A nanobody against the MutT pyrophosphatase from Acidimicrobiales

A loop phenylalanine, right beside a glutamate at the end of a helix, is the landmark of this site on MutT, a NUDIX-family 8-oxo-dGTP pyrophosphatase. Around it lie more aromatic residues, hydrophobic loops and charged side chains on strands. The binder is a 119-residue nanobody. All structures and changes in binding here are predicted; none is measured.

Target sequence: MTEPNWREATRGLVIDEDDRLLMVKYVFPSGDVRWGTPGGGLDPGEDHIVGLHRELHEELGLTGATIGPHVWDRRHLFPMLTGHDGQRERYFLVRVGHFDPVPAIGWEQMRAEFLHDVRWWTVDELDASPESCIPNRLTTHLRTLLTDGPPPSPIDISD

Starting nanobody: QVQLVESGGGLVQPGGSLRLSCAASGFSITKFWMYWVRQAPGKGPEWLSHMSKDGSLIKYTDSVKGRFTISRDNAKNTLYLQMNSLKPDDTAVYYCVALFEGVGEINYWGQGTQVTVSS

Folding the sequences together gives this model.
């Protein structure tokens, strides 16, 4: 078996002074809904930090943020067909002052990519929500991060 | 309603050609990675080929490289698989799959079309 062809992705744990997490909402044509962290796949030759700055600007209108430590790794194989393909994500802590996100690419382009909302969540709201959040066990990992601070090396949060 | 419908399968002699079509409705194929997969009797699913959302990345499994060609027509919202130099080992049900590789790992499957290669 050959190694999977990894799609490299970069994600931001964008957290304000009150420990709220900024999440993005996907609504797919089938009606499926997922909440995730801002970010996305790297462009060819792009490093994770440069890619994260680009994605935070596109999806949130955020510029000039200091990208903090790489705290989590997540790998997943694309289901059922994809012993050859998968995604590897690096998650970075991004501490910011609270702001109202406005996507730099505009809501028409956001919805063309199935993005329908951007919202600040408290950890308690996330824990109580029936809505699907990615990564799995997000609130467990997030509480550990908020309590213990950044780990000395990234934690593998793969399912 | 999200749907993928494969067509163009059938019975063909070894060395022959078929062109499979996969018509998508309820979504744009340009927003998904598009895959061809087959399942032969008594075997698990086998990935054959895929195409990235913008069409710029195309890959094939070794057993079909040079014989099969993936393409699409965005105006018709349709994916194609041109199959040349068909062999009895290509006998299978062929499926079209749409995969969103971002958050949520959403995938949609067609019902499949039968390809039989027999003398």

Numbering runs sequentially along each chain, without an antibody scheme. Each round mutates the reference, the best design so far, and is judged against it.

1. Phe27 to Leu, in CDR1, gives a poorer predicted binder. The phenylalanine rests against the target's Pro29, whereas leucine keeps no consistent contact. Aromatic rings stack well on proline, and the shorter side chain probably cannot reach. The starting design remains the reference.

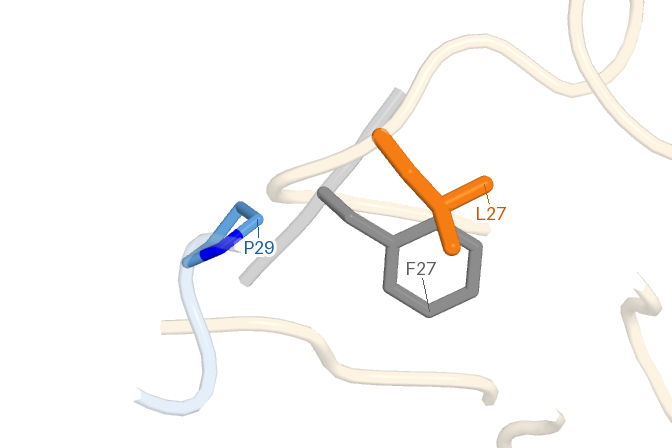
Phe27 to Leu beside the target's Pro29, with the old side chain gray, the new one orange and target residues blue. Each close-up shows one of several predicted models, with close polar atoms joined by dashes; the discussion ignores those that don't recur across predictions.

2. With Glu101 to Arg and Val103 to Asn, both in CDR3, computed binding goes down sharply. Glu101 forms a salt bridge with the target's Arg7 and touches Phe78, while Val103 lies against Tyr26, Gly36 and Ile134. The variant has no reliable pose. Facing arginine with arginine could be responsible, as could putting an amide in a hydrophobic spot. Neither mutation is kept.

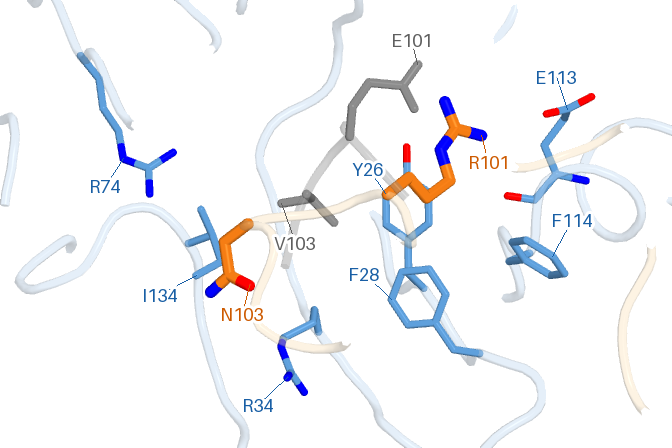
Glu101 to Arg and Val103 to Asn, laid onto the earlier pose, with target residues including Tyr26, Arg74 and Ile134.

3. Tyr108 to Lys, at the end of CDR3, makes a far poorer predicted binder. Tyrosine both leans on the target's Ser30 and hydrogen-bonds to it. A flexible, charged lysine presumably cannot reproduce that arrangement, and the variant cannot be placed with confidence. Tyr108 stays.

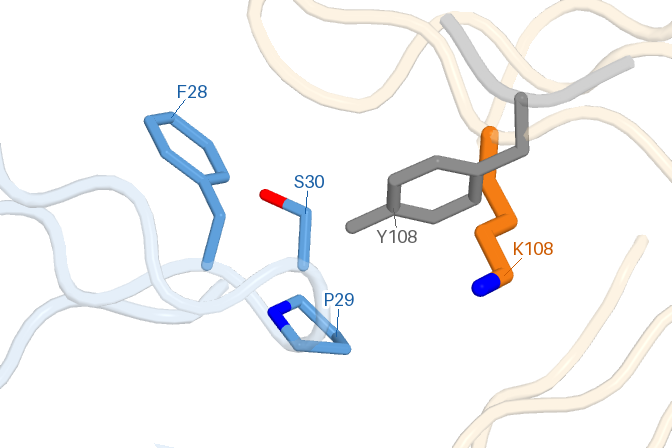
Tyr108 to Lys near the target's Phe28, Pro29 and Ser30.

4. Tyr35 to Phe, in CDR1, leaves computed binding about level. Removing the hydroxyl ends the hydrogen bond to the target's Asp85, and the binder's His50 loses its bond to that aspartate too. The ring still meets the target's Leu81 and now touches Phe78, so nonpolar contact may offset the loss. The reference is unchanged.

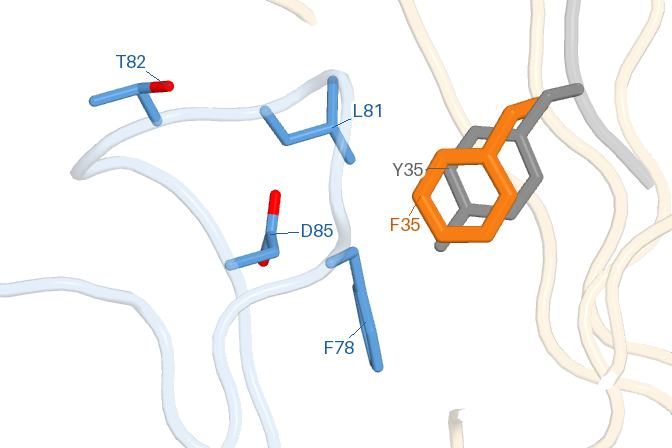
Tyr35 to Phe among the target's Phe78, Leu81, Thr82 and Asp85.

5. Phe32 to Leu, also in CDR1, sends computed binding far down. Phe32 sits against the landmark phenylalanine, the target's Phe114, and with leucine no dependable pose emerges. Hydrophobicity alone seems insufficient where ring meets ring, and the mutation is dropped.

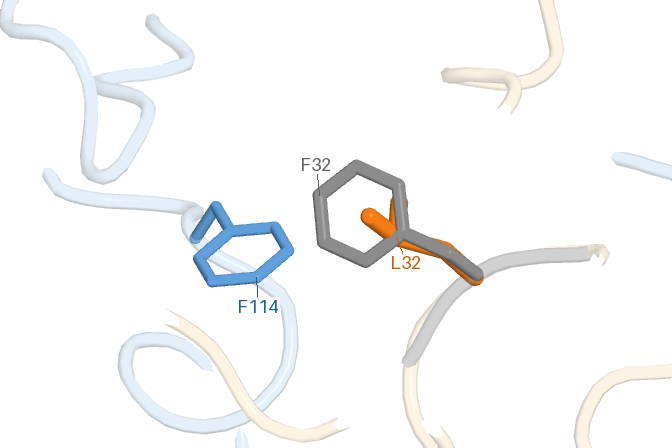
Phe32 to Leu, laid onto the earlier pose, beside the target's Phe114.

6. Phe100 to Leu with Tyr108 to Ser, both in CDR3, yields a much poorer predicted binder. Phe100 nestles among the target's Tyr26, Phe28 and Phe114, and Tyr108 holds Ser30. Both replacements are smaller and lack a ring, and the variant's placement is uncertain. The pair is discarded, with no way to divide the cost between them.

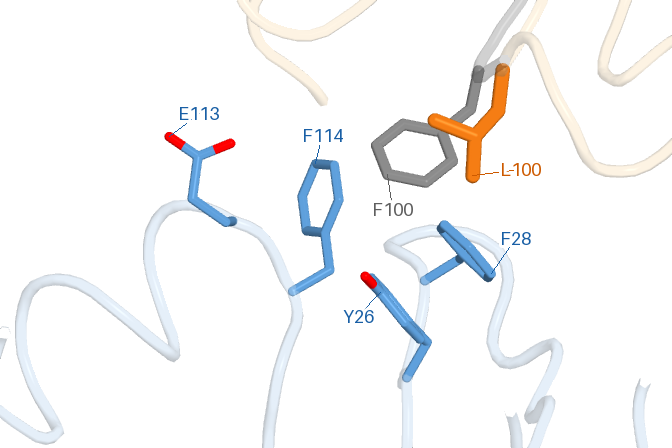
Phe100 to Leu, laid onto the earlier pose, with the target's Tyr26, Phe28, Glu113 and Phe114.

7. With Lys31 to Gln, in CDR1, computed binding goes up. Lysine touches the target's Ala112 and Phe114 and forms a salt bridge with Glu113. Glutamine gives up the bridge, stays on Phe114 and hydrogen-bonds to the backbone of Ala112. A neutral amide may suit this helix end better, since surface salt bridges often contribute little. Elsewhere, the binder's Phe32 gains the target's Pro29, while Trp47 loses His84 and Val103 loses Ile134. This variant becomes the reference.

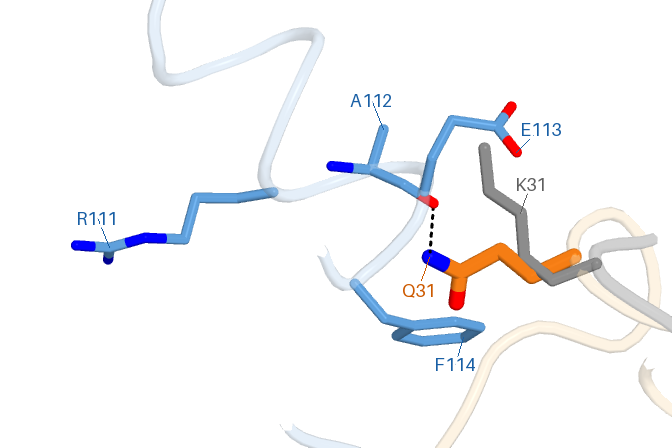
Lys31 to Gln beside the target's Arg111, Ala112, Glu113 and Phe114.

8. Phe27 to Gly in CDR1, together with Gly104 to Tyr in CDR3, gives a far poorer predicted binder. The first removes the ring lying on the target's Pro29; the second adds bulk where glycine only grazes the target's Arg34. No trustworthy pose results. Round 1 suggests that losing the ring contributes, but tyrosine may also crowd the loop. Both are set aside.

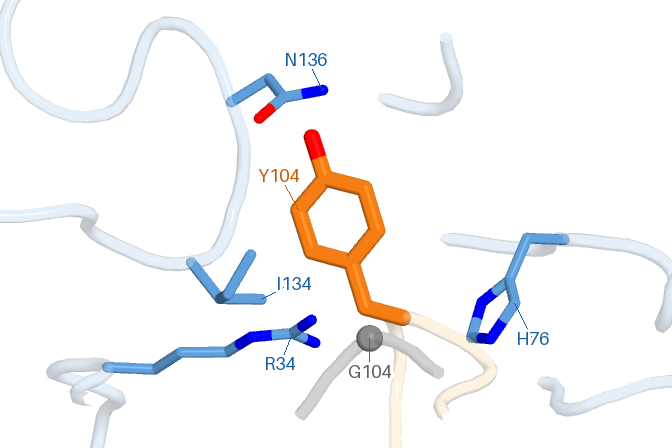
Gly104 to Tyr, laid onto the earlier pose, near the target's Arg34, His76, Ile134 and Asn136.

9. Tyr35 to Leu in CDR1 and Gly104 to Pro in CDR3 together make a better predicted binder. In the current reference, Tyr35 only brushes the target's Leu81, whereas leucine settles against it. Proline trades glycine's marginal contact with the target's Arg34 for packing against His76 and Phe78, and may stiffen CDR3. The binder's Val103 regains Ile134, while Ile106 leaves Arg34. Either mutation could account for the gain, and both enter the reference.

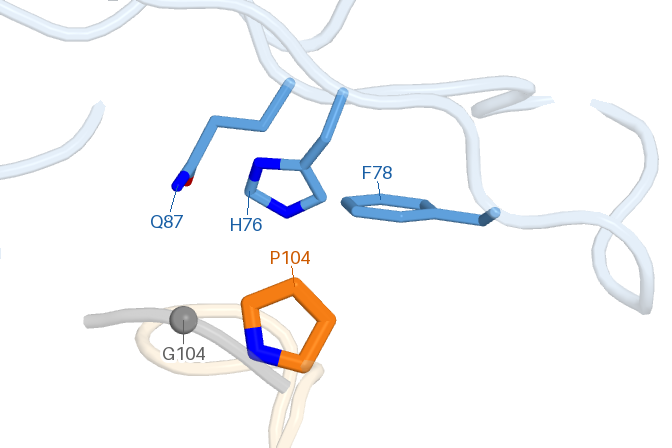
Gly104 to Pro, with the old binder laid onto the new pose, beside the target's His76, Phe78 and Gln87.

10. Computed binding goes down steeply with Tyr108 to Phe, in CDR3. The ring still lies on the target's Ser30, but the hydrogen bonds to that serine, including its backbone, disappear. The binder's Glu101 also comes close to the target's like-charged Glu113. Since only a hydroxyl is removed, that group appears to help position the loop. Tyrosine is retained.

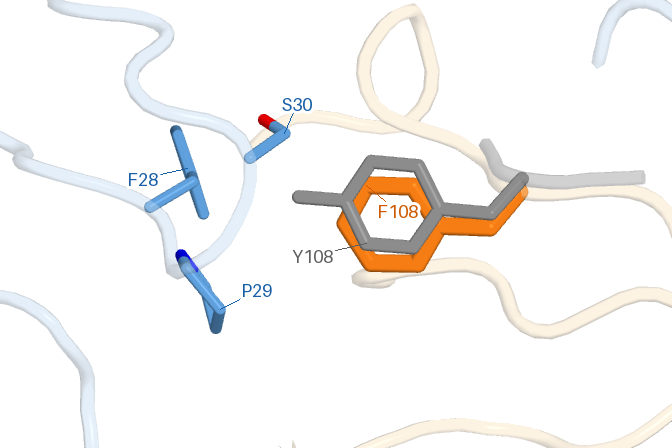
Tyr108 to Phe beside the target's Phe28, Pro29 and Ser30.

11. Phe32 to Arg with Leu35 to Ile, both in CDR1, is a much poorer predicted binder. Arginine puts a charge where a ring meets the target's Pro29 and Phe114, and isoleucine moves the branch point of the side chain facing Leu81. The model finds no convincing pose. Round 5 makes the lost ring a likely cause, though isoleucine is not tested alone. The reference stands.

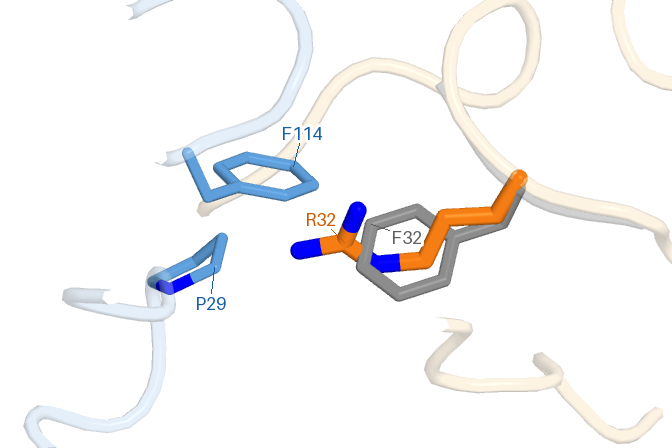
Phe32 to Arg, laid onto the earlier pose, with the target's Pro29 and Phe114.

12. Ile106 to Thr, in CDR3, takes computed binding a long way down. Isoleucine lies against the target's Phe28 and Asp32; with threonine, the complex has no well-defined pose. Both residues are beta-branched, so the smaller size and added polarity probably matter, leaving Phe28 less well covered. Ile106 stays.

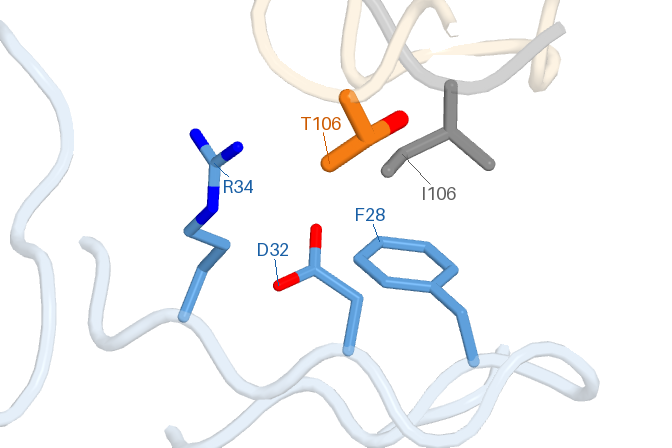
Ile106 to Thr near the target's Phe28, Asp32 and Arg34.

13. Gly102 to Ala, in CDR3, gives a better predicted binder. Both residues merely skim the target's Arg7, Arg11 and Gln87, so local contacts do not explain the gain. Farther away, the binder's Trp33 now meets Asp85, and framework residues Val37 and Trp47 meet Met80 and His84 respectively, while Glu105 loses its salt bridge with the target's Arg74. The methyl group may restrict the loop and adjust how the nanobody sits. Ala102 joins the reference.

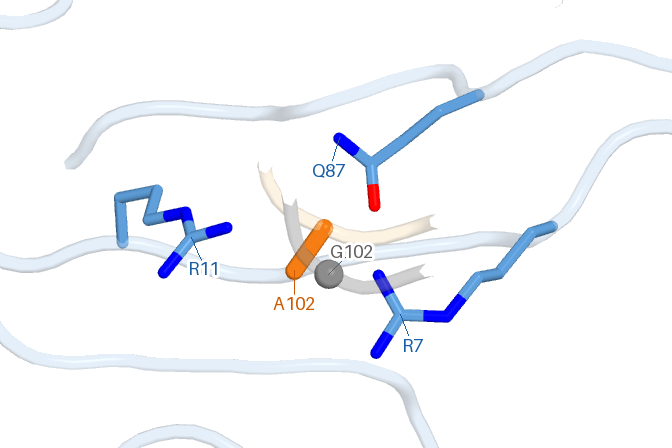
Gly102 to Ala near the target's Arg7, Arg11 and Gln87.

14. With Phe100 to Met, in CDR3, computed binding goes down heavily. Methionine keeps the target's Phe28 and Phe114 but loses Tyr26, suggesting that a slender chain cannot fill this aromatic cluster. The binder's Trp33 also parts from Leu81 and Asp85, and His50 from Leu81. The salt bridge from Glu105 to the target's Arg74 returns without making up the difference. The mutation is not kept.

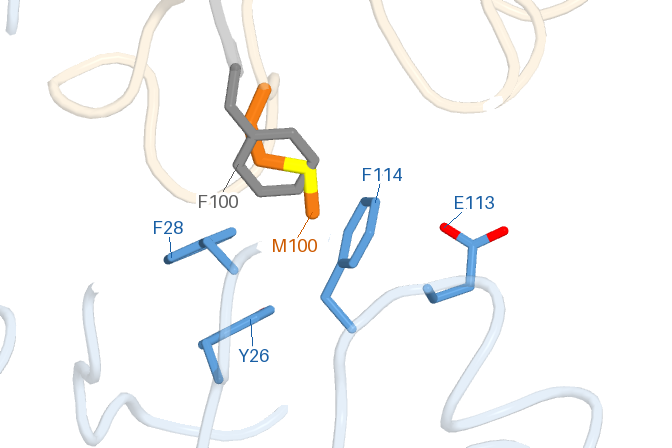
Phe100 to Met among the target's Tyr26, Phe28, Glu113 and Phe114.

15. Phe100 to Ile produces a far poorer predicted binder. Isoleucine likewise holds the target's Phe28 and Phe114 but misses Tyr26. The binder's Gln31 loses its bond to the Ala112 backbone, and Trp33 leaves Phe78 and Asp85, although His50 gains Thr82 and Glu105 again pairs with Arg74. With methionine and the leucine variant also faring badly, the broad, flat ring seems to be what fits. Phe100 stays.

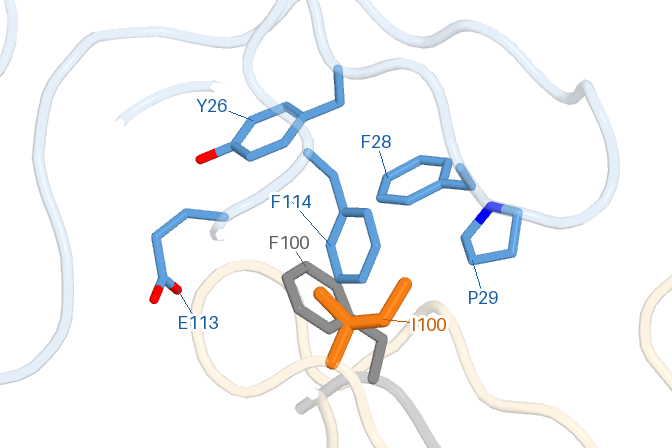
Phe100 to Ile among the target's Tyr26, Phe28, Pro29, Glu113 and Phe114.

The best design overall comes from round 13 and carries Lys31 to Gln, Tyr35 to Leu, Gly102 to Ala and Gly104 to Pro. It is a far better predicted binder than the start, with a confidently modelled interface.

Final nanobody: QVQLVESGGGLVQPGGSLRLSCAASGFSITQFWMLWVRQAPGKGPEWLSHMSKDGSLIKYTDSVKGRFTISRDNAKNTLYLQMNSLKPDDTAVYYCVALFEAVPEINYWGQGTQVTVSS

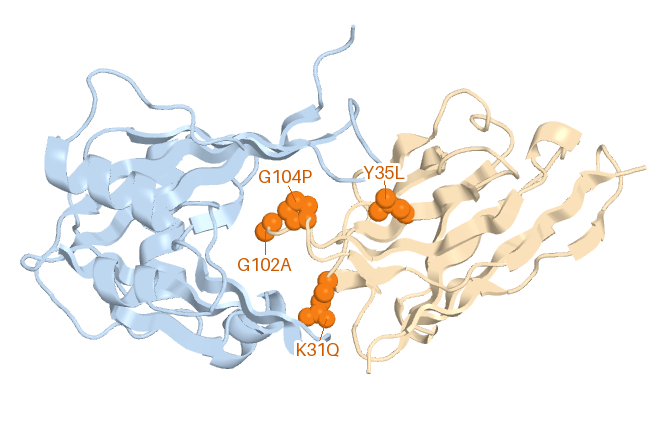
The final complex, with the target pale blue, the binder pale orange and the side chains that differ from the start as orange spheres.

The predictions favor a binder that answers the target's rings with rings: Phe100 among Tyr26, Phe28 and Phe114, Phe32 against Phe114 and Pro29, and Phe27 on Pro29. They also favor Tyr108, hydroxyl included, at the target's Ser30, a sizeable hydrophobic residue such as Ile106 over Phe28, and neutral Gln31 at the Ala112 backbone.

Along the target's stretch from His76 to Leu81, the models prefer nonpolar partners, with Leu35 and Pro104 supported as a pair. Ala102 does better than glycine, perhaps by restraining CDR3. Glu101 opposite the target's Arg7 and Val103 against Tyr26 and Ile134 are worth keeping, though tested only together.

The changes to avoid, on these predictions, are replacing the aromatics at binder positions 27, 32, 100 and 108, and making hydrophobic contacts smaller or more polar. Salt bridges are a weaker guide, since computed binding goes up even as those from Lys31 and Glu105 disappear.